# Shaping a nanobody against an HPt domain-containing protein

The starting design is a 112-residue nanobody that sits against a largely helical surface of an HPt domain-containing protein from *Achromobacter kerstersii*. All structures here are computed, and every verdict on binding comes from prediction rather than measurement.

Target: MKEKDPLEAGTSPSRPTALALDQDQNMASPDVTALVLPPRPEDRERRHEQRVRMISDLTAADPARIRTLASAFVKANDVDKQQLRRLHDNGDRLALRQLAHRIKGAAQMMGDTQLVAHCTALGAACIDSKASPFTLTRCVHNMEDAMREFGESCERMAQEADGPPP

Starting nanobody: EVQLVESGGGLVQAGGSLRLSCVASGITLSGNVVAWYRQPPGNERDWVATIGVRITKYADSVKGRFTVSRDNAKNTLYLQMNSLEPEDTATYYCWDIMNDIWGQGTLVTVSS

Co-folded model of the target and the binder:
Amino acid sequence: MKEKDPLEAGTSPSRPTALALDQDQNMASPDVTALVLPPRPEDRERRHEQRVRMISDLTAADPARIRTLASAFVKANDVDKQQLRRLHDNGDRLALRQLAHRIKGAAQMMGDTQLVAHCTALGAACIDSKASPFTLTRCVHNMEDAMREFGESCERMAQEADGPPP
Amino acid sequence: EVQLVESGGGLVQAGGSLRLSCVASGITLSGNVVAWYRQPPGNERDWVATIGVRITKYADSVKGRFTVSRDNAKNTLYLQMNSLEPEDTATYYCWDIMNDIWGQGTLVTVSS
């Protein structure tokens, strides 16, 4: 879920590296929306705390409800990551757009603004006839990183709600 | 045997109101996290609102116009839709997120 451009160590936004294949196409319009900057690593715990706040609000901070809901999101996220990879490998832009839209809904519900942005960017790239395969691949990788971070937060929440193992 | 059944859809003029119902059987809705989604004609389901135990979250496009409520005695979730606009035309679904169960949907058509 966390996108890793080469700037993990520097915290600076990555320069756009996509789109050299389609430089002479109508790059100025649609690719601005596909360029979602990588999240700052120092904000990772703040993003996690936001997700915790949202699930706590939805569940009234009940440990059993938190565990059930967070575990449901972990399971769905794992299935969706596999499907994202498969659909991208098959070049199925329509199905990729539909998947991105569905995942966006879950992200909006949980207040995961990073994942929302990446879902939006992938969705836009899927319908843009001028978007290069390189642009799609970058959007998919960025979304996978964001989904991984989301899933890690949900796993942490489920473990903390389940109590210590024996 | 576990089901969610939506109802209350229909044809309404822009500016009008409808109340949708989602009735659960085989499970108890109280204490569950349940969402409303809608699928406009075309293809994509959009998130509308989620009712949790204490709070309700709404998509920006429906805030102030739609209200979700729960009647535990009737095991029913409601979506009150006011100030309807043509872009609210869709099939509306309820989804029990914790049990991963969807209803069949109810069609809302908002005419200009």
């Amino acid at each position: 879920m966390k996108e890793k451009d080469p700037l993990e160590a520097g915290t600076s936004p990555s320069r756009p590296t996509a789109l050299a294949l389609d430089q002479d196409q109508n790059m100025a319009s649609p690719d601005v929306t596909a360029l979602v900057l990588p999240p700052r690593p120092e904000d990772r715990e703040r993003r996690h705390e936001q997700r915790v706040r949202m699930i706590s609000d939805l569940t009234a901070a009940d440990p059993a409800r938190i565990r059930t809901l967070a575990s449901a999101f972990v399971k769905a996220n794992d299935v969706d990551k596999q499907q994202l990879r498969r659909l991208h490998d098959n070049g199925d832009r329509l199905a990729l757009r539909q998947l991105a839209h569905r995942i966006k809904g879950a992200a909006q519900m949980m207040g995961d603004t990073q994942l929302v942005a990446h879902c939006t960017a992938l969705g836009a790239a899927c319908i843009d006839s001028k978007a290069s395969p390189f642009t799609l691949t970058r959007c998919v990788h960025n979304m996978e990183d964001a989904m991984r971070e989301f899933g890690e937060s949900c796993e942490r929440m489920a473990q903390e709600a389940d109590g210590p193992p024996p | 045997e576990v089901q969610l059944v939506e109802s209350g859809g229909g044809l309404v003029q822009a500016g009008g109101s409808l109340r949708l119902s989602c009735v659960a059987s085989g499970i108890t809705l109280s204490g569950n996290v349940v969402a409303w989604y809608r699928q406009p004609p075309g293809n994509e389901r959009d998130w509308v609102a989620t009712i949790g135990v204490r709070i309700t979250k709404y998509a920006d496009s429906v805030k102030g116009r739609f209200t979700v409520s729960r009647d535990n005695a009737k095991n029913t979730l409601y979506l009150q839709m006011n100030s309807l606009e043509p872009e609210d035309t869709a099939t509306y679904y309820c989804w029990d997120i914790m049990n991963d169960i969807w209803g069949q949907g109810t069609l809302v058509t908002v005419s200009s």

Numbering runs sequentially along each chain, not by an antibody scheme. The binder's CDR2 lies along target residues 54–60, with a backbone hydrogen bond from Val53 to the target's Leu58. In CDR1, Gly31 hydrogen-bonds to the target's Arg65, while CDR3 residues Ile97 and Met98 rest on target Arg65, Thr68, Leu69 and Met109. From the framework, Trp47 covers target Gly105, Gln108 and Met109, and Glu44 and Asp46 meet target His101.

## Val33→Leu, Arg54→Phe and Ile55→Phe

With these mutations installed, the nanobody is predicted to be a far inferior binder. Originally, Val33 and Ile55 touch the target's Leu58, and Arg54 its Ala60. The variant has no reliable pose, so crowding by the new side chains is only a guess.

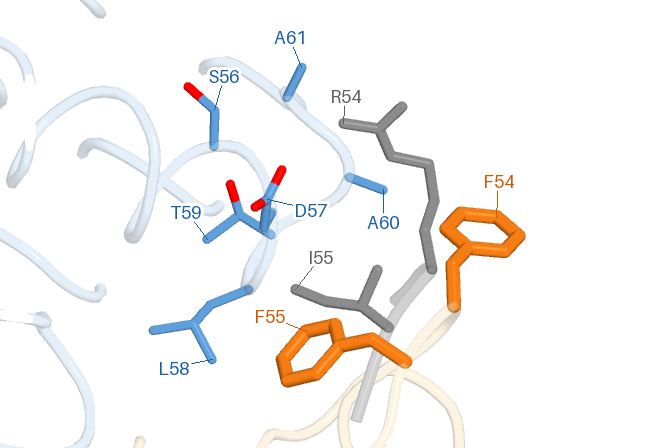
Arg54→Phe and Ile55→Phe beside target Asp57, Leu58 and Ala60, with old side chains gray, new ones orange and target residues blue. Only one of the repeated predictions is pictured each time, with dashes for its possible hydrogen bonds; the text goes by what most predictions agree on, which may be fewer bonds.

## Thr50→Gln, Gly52→Ala and Ile55→Thr

The predicted effect on binding is severely detrimental, and the variant cannot be placed confidently. Polar side chains at CDR2 positions 50 and 55 may suit the target's greasy Met109 and Leu58 poorly, and Ala52 adds a methyl beside Leu58. Any of these could be responsible.

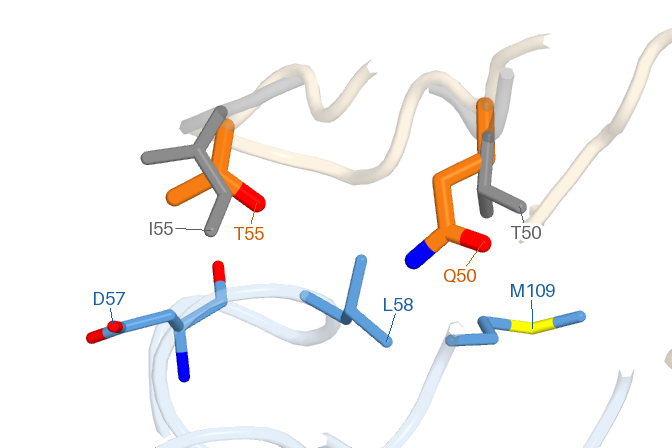
Thr50→Gln and Ile55→Thr overlaid near target Asp57, Leu58 and Met109.

## Val53→Phe, Arg54→Pro and Met98→Leu

Modelled binding strength seems far lower than for the running best, and no trustworthy pose emerges. Val53 normally pairs its backbone with target Leu58, and Met98 lies on target Arg65 and Thr68. A bulky ring followed by proline could distort the CDR2 pairing, though Leu98 may contribute too.

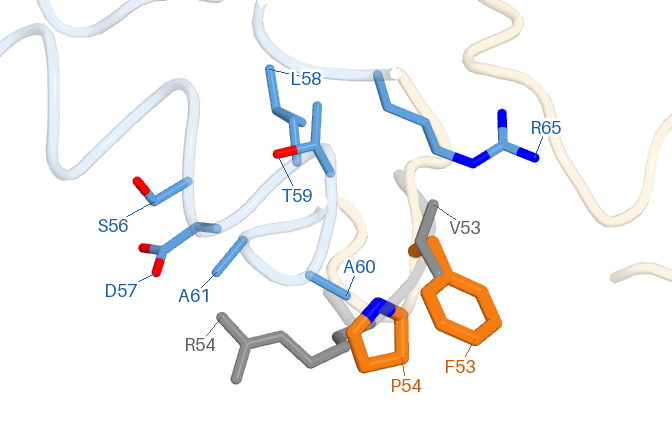
Val53→Phe and Arg54→Pro beside target residues 56–61 and Arg65.

## Gly31→Ser

With serine introduced, predicted affinity holds steady. This CDR1 residue keeps its backbone hydrogen bond to the target's Arg65 and adds one through its hydroxyl, perhaps only replacing a bond to water. The starting design remains the running best.

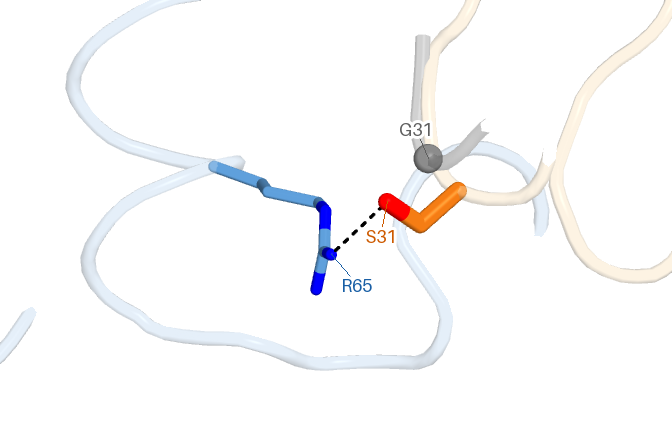
Gly31→Ser beside target Arg65.

## Asn32→Asp, Lys57→Arg and Ile97→Met

With these three installed, the model expects a superior binder. Previously without a steady partner, position 32 now forms a salt bridge with target Arg65. Arg57 keeps lysine's packing on target Met54, and its guanidinium adds a hydrogen bond to the backbone of target Gln108. Met97 touches target Leu69 and Met109, as isoleucine does.

Elsewhere, the binder's Arg54 gains target Asp57, and its Asp60 pairs with target Lys104. The credit cannot be divided, and all three mutations enter the running best.

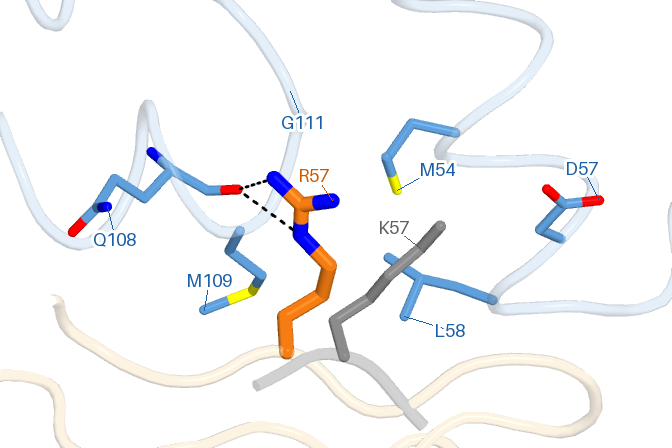
Lys57→Arg among target Met54, Gln108 and Met109.

## Tyr58→Glu

The computed effect on binding is neutral. The binder's Tyr58 only grazes target Gln108, and glutamate finds no lasting partner. As the pose shifts, binder Asp46 gains a hydrogen bond to His101, while the target's Met54, Asp57 and Lys104 lose contacts. The mutation is not kept.

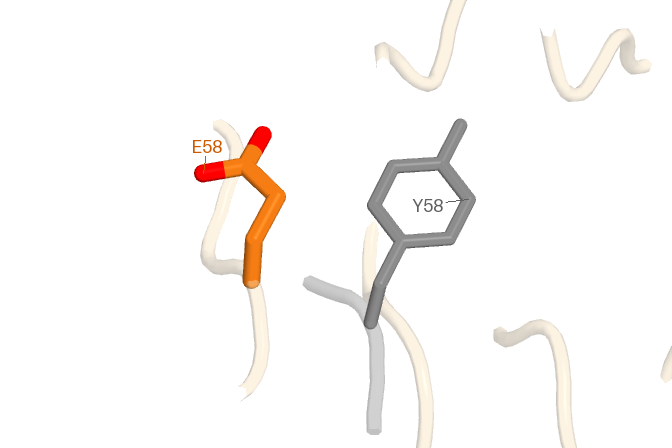
Tyr58→Glu, with no target residue close enough to draw.

## Tyr58→Gln

Predicted binding seems level with the running best. Glutamine also makes no steady contact, and the pose shifts with a similar trade. Apparently this position contributes little, whether aromatic, charged or neutral, and tyrosine stays.

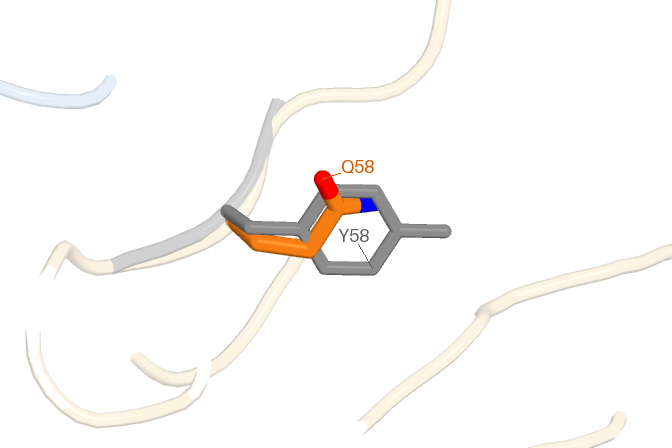
Tyr58→Gln, with no target residue in drawing range.

## Met97→Val

With valine introduced, predicted affinity rises. The shorter CDR3 side chain gives up target Leu69 but keeps Met109. The pose adjusts: binder Trp95 reaches Met109, Glu44 settles on target Gln98, and Asp46 trades packing on target His101 for a hydrogen bond. Polar links from binder Asn43 to Gln98 and from Glu44 to target Arg102 disappear.

A compact side chain probably lets the surrounding surface seat better. Val97 joins the running best.

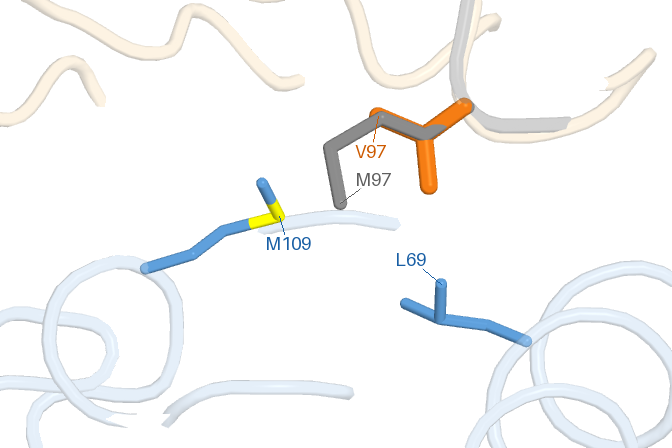
Met97→Val near target Leu69 and Met109.

## Gly31→Arg, Arg54→Lys and Arg57→Tyr

With this set installed, the nanobody is expected to be an inferior binder. Arg31 retains the backbone bond to target Arg65 but brings like charges together. Lys54 preserves arginine's contacts, including backbone pairing with target Asp57. Tyr57 keeps target Met54, adds Met109, and exchanges the Gln108 backbone bond for bonds to target residues 109–111. Repulsion is a plausible cause, although that exchange may also cost something.

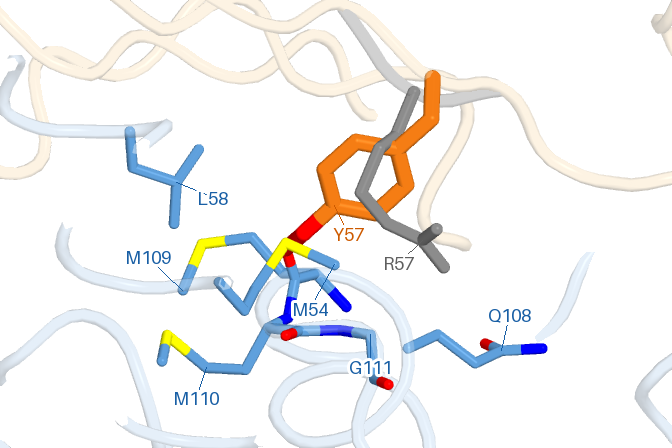
Arg57→Tyr among target Met54 and residues 108–111.

## Gly52→Glu

The predicted effect is strongly detrimental, leaving no dependable pose. Gly52 only brushes target Leu58, yet it sits beside the paired backbones. There is probably no room for a side chain, or the loop needs glycine's flexibility; either fits the earlier result with Ala52.

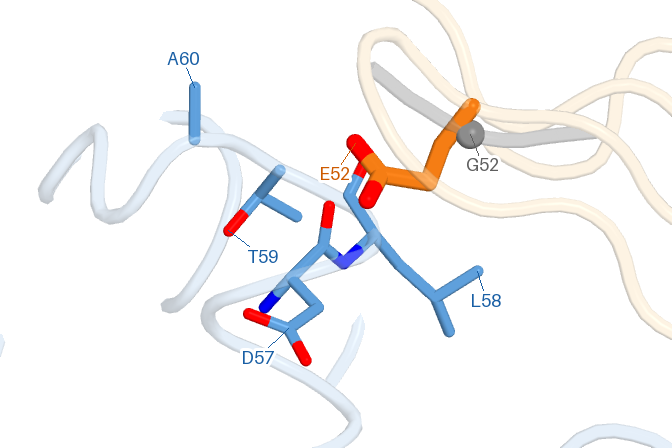
Gly52→Glu overlaid beside target residues 57–60.

## Gly31→Ala, Asp32→Gly and Arg57→Ser

Computed binding strength seems lower than for the running best. In a shifted pose, Ala31 loses the backbone bond to target Arg65, and Gly32 drops what has become a marginal contact with it. Ser57 reaches neither target Met54 nor Gln108. Both CDR1 and CDR2 thus appear to loosen their hold.

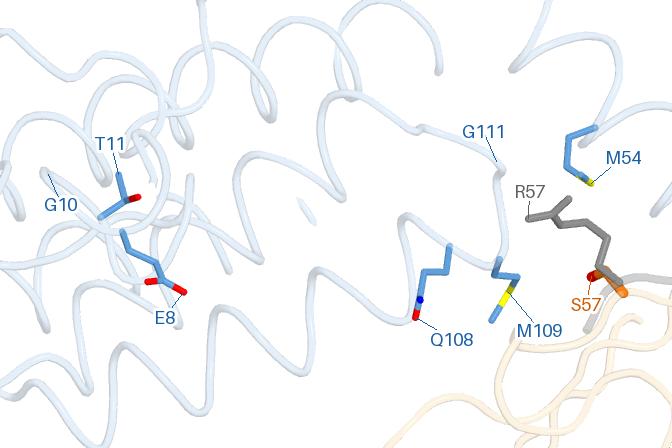
Arg57→Ser near target Met54, Gln108 and Met109.

## Gly52→Ile, Val53→Glu and Arg57→Met

With these introduced, predicted affinity falls sharply, and the model finds no convincing pose. Position 52 again loses glycine, Glu53 puts charge where valine lies on target Leu58, Thr59 and Ala60, and methionine lacks the hydrogen-bond donors of Arg57. Losing glycine alone might suffice.

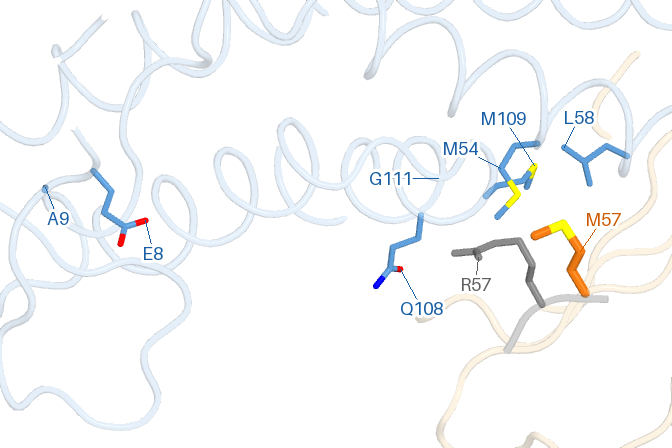
Arg57→Met near target Met54, Leu58 and Gln108.

## Asp32→Tyr, Thr50→Tyr and Ile55→Ala

With all three installed, the prediction is a much inferior binder. Tyr32 finds no partner. Tyr50 adds target Leu58 to threonine's Met109 contact, but Ala55 abandons target Met54 and Leu58 and scarcely reaches Asp57.

The pose shifts, separating binder Trp47 from Met109, Arg54 from Asp57 and Glu44 from target Gln98. The ring may wedge the surfaces apart while alanine leaves a gap.

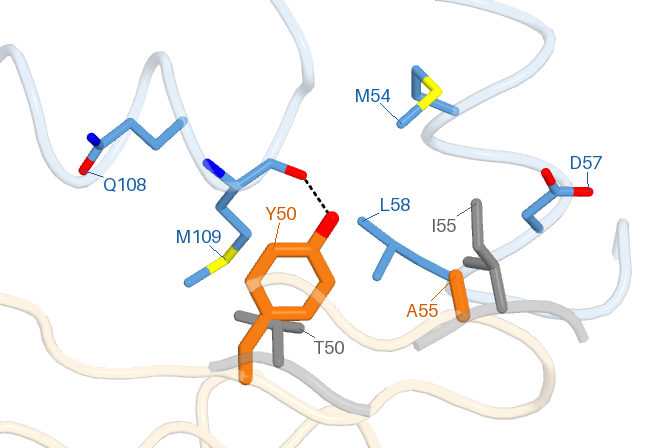
Thr50→Tyr and Ile55→Ala near target Met54, Leu58 and Met109.

## Thr50→Met, Gly52→Ile and Val53→Leu

The modelled effect is severely detrimental, with no credible pose. All three enlarge CDR2 where it faces target Met109 and residues 58–60. Since every variant lacking Gly52 behaves this way, we learn little about Met50 or Leu53.

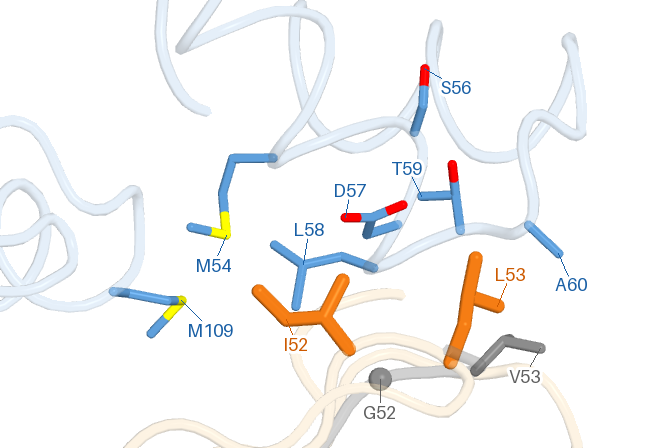
Val53→Leu and Gly52→Ile overlaid near target Leu58, Thr59 and Ala60.

## Gly31→Glu, Arg54→His and Arg57→Val

Predicted binding seems weaker than for the running best. Glu31 adds a salt bridge to target Arg65, and His54 keeps arginine's contacts. Val57 still touches target Met54 but cannot bond to the Gln108 backbone. In the shifted pose, binder Glu44 gains target His101 while Trp95 leaves Met109. The new ion pair apparently fails to offset the losses.

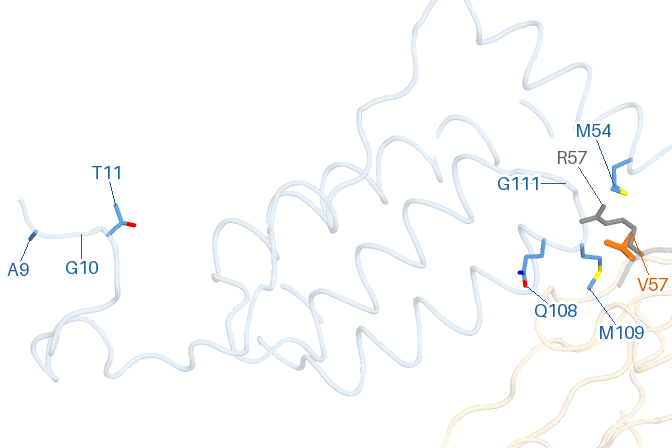
Arg57→Val near target Met54, Gln108 and Met109.

## Asp32→Asn, Val34→Leu and Thr50→Ile

With these introduced, computed affinity rises. Asn32 gives up a faint contact with target Arg65, and position 34 stays off the interface. Ile50 replaces a hydroxyl with hydrocarbon and spans target Leu58 and Met109 without tyrosine's bulk.

The pose shifts, moving binder Val97 from Met109 to target Phe73 and bringing Glu44 onto target His101. Ile50 is the likeliest contributor, though it is not tested alone. All three pass into the running best.

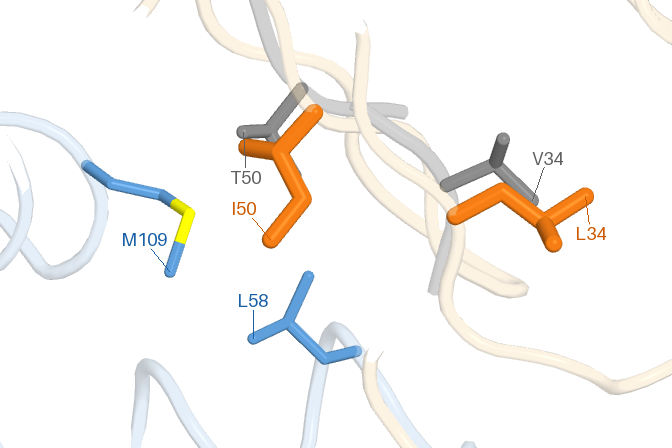
Thr50→Ile and Val34→Leu, with target Leu58 and Met109.

## Gly31→Asn, Val53→Arg and Arg54→Lys

With this trio installed, the model expects a far inferior binder. Asn31 and Arg53 keep their backbone bonds, but Arg53 loses valine's packing on target Leu58 and Thr59. Lys54 lets go of target Asp57 and Ala60. Farther off, binder Val97 leaves Phe73 and Glu44 loses its bond to Gln98. Because Lys54 holds its contacts in an earlier variant, Arg53 is the stronger suspect.

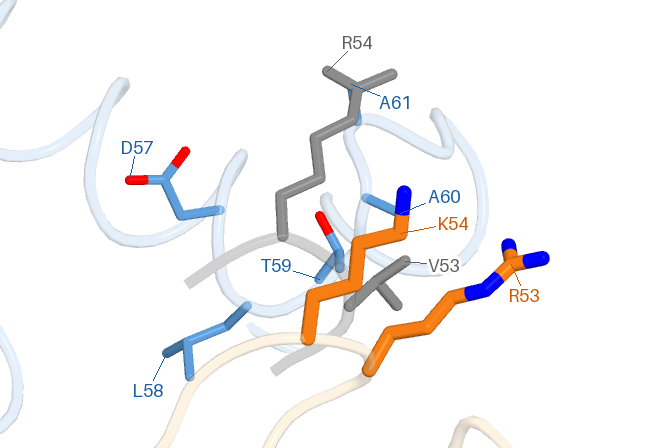
Val53→Arg and Arg54→Lys beside target residues 57–61.

## Asn32→Asp, Ile50→Thr and Arg57→Lys

The predicted effect on binding is strongly detrimental. Asp32 hardly reaches target Arg65, Thr50 loses target Leu58, and Val97 slips off target Phe73. Lys57 keeps target Met54 but loses arginine's bonds to the backbone of Gln108 and Met109, suggesting that positive charge alone is not enough there.

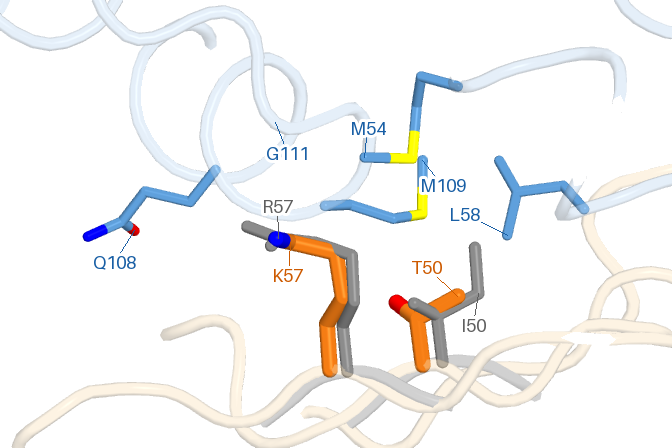
Arg57→Lys and Ile50→Thr near target Leu58, Gln108 and Met109.

## The resulting design

The overall best carries Val34→Leu, Thr50→Ile, Lys57→Arg and Ile97→Val relative to the start, with Asn32 restored. Its interface is modelled confidently, and it is predicted to bind far better than the starting nanobody.

Final nanobody: EVQLVESGGGLVQAGGSLRLSCVASGITLSGNVLAWYRQPPGNERDWVAIIGVRITRYADSVKGRFTVSRDNAKNTLYLQMNSLEPEDTATYYCWDVMNDIWGQGTLVTVSS

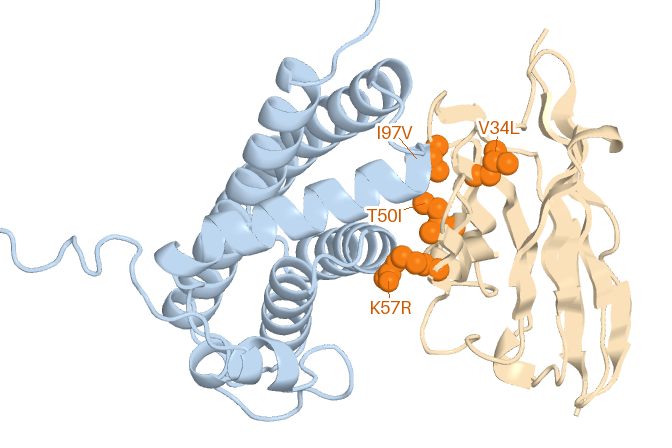
The whole final complex, with the target pale blue, the binder pale orange and side chains that differ from the start as orange spheres.

## What this target wants

The predictions favor close nonpolar packing around the target's Leu58 and Met109, supplied by binder Val33, Trp47, Ile50, Ile55 and Trp95. In CDR3, they prefer a compact Val97, which ends up on target Phe73, beside Met98 on target Arg65, Thr68 and Leu69.

They also favor backbone pairing of binder positions 53 and 54 with target Leu58 and Asp57, with glycine at 52 and valine at 53. Arginine suits binder position 57, apparently because it both packs on target Met54 and bonds to the backbone of Gln108 and Met109. Binder Glu44 and Asp46 provide polar contacts around target Gln98 and His101.

The predictions argue against any side chain at binder position 52 and, less directly, against bulk or charge at 53, a ring at 50, shrinking 55, or positive charge at 31. Extra polar contacts with target Arg65 bring no clear predicted gain, and binder position 58 tolerates the polar replacements tried. Most of these preferences come from combined mutations, and all await experiment.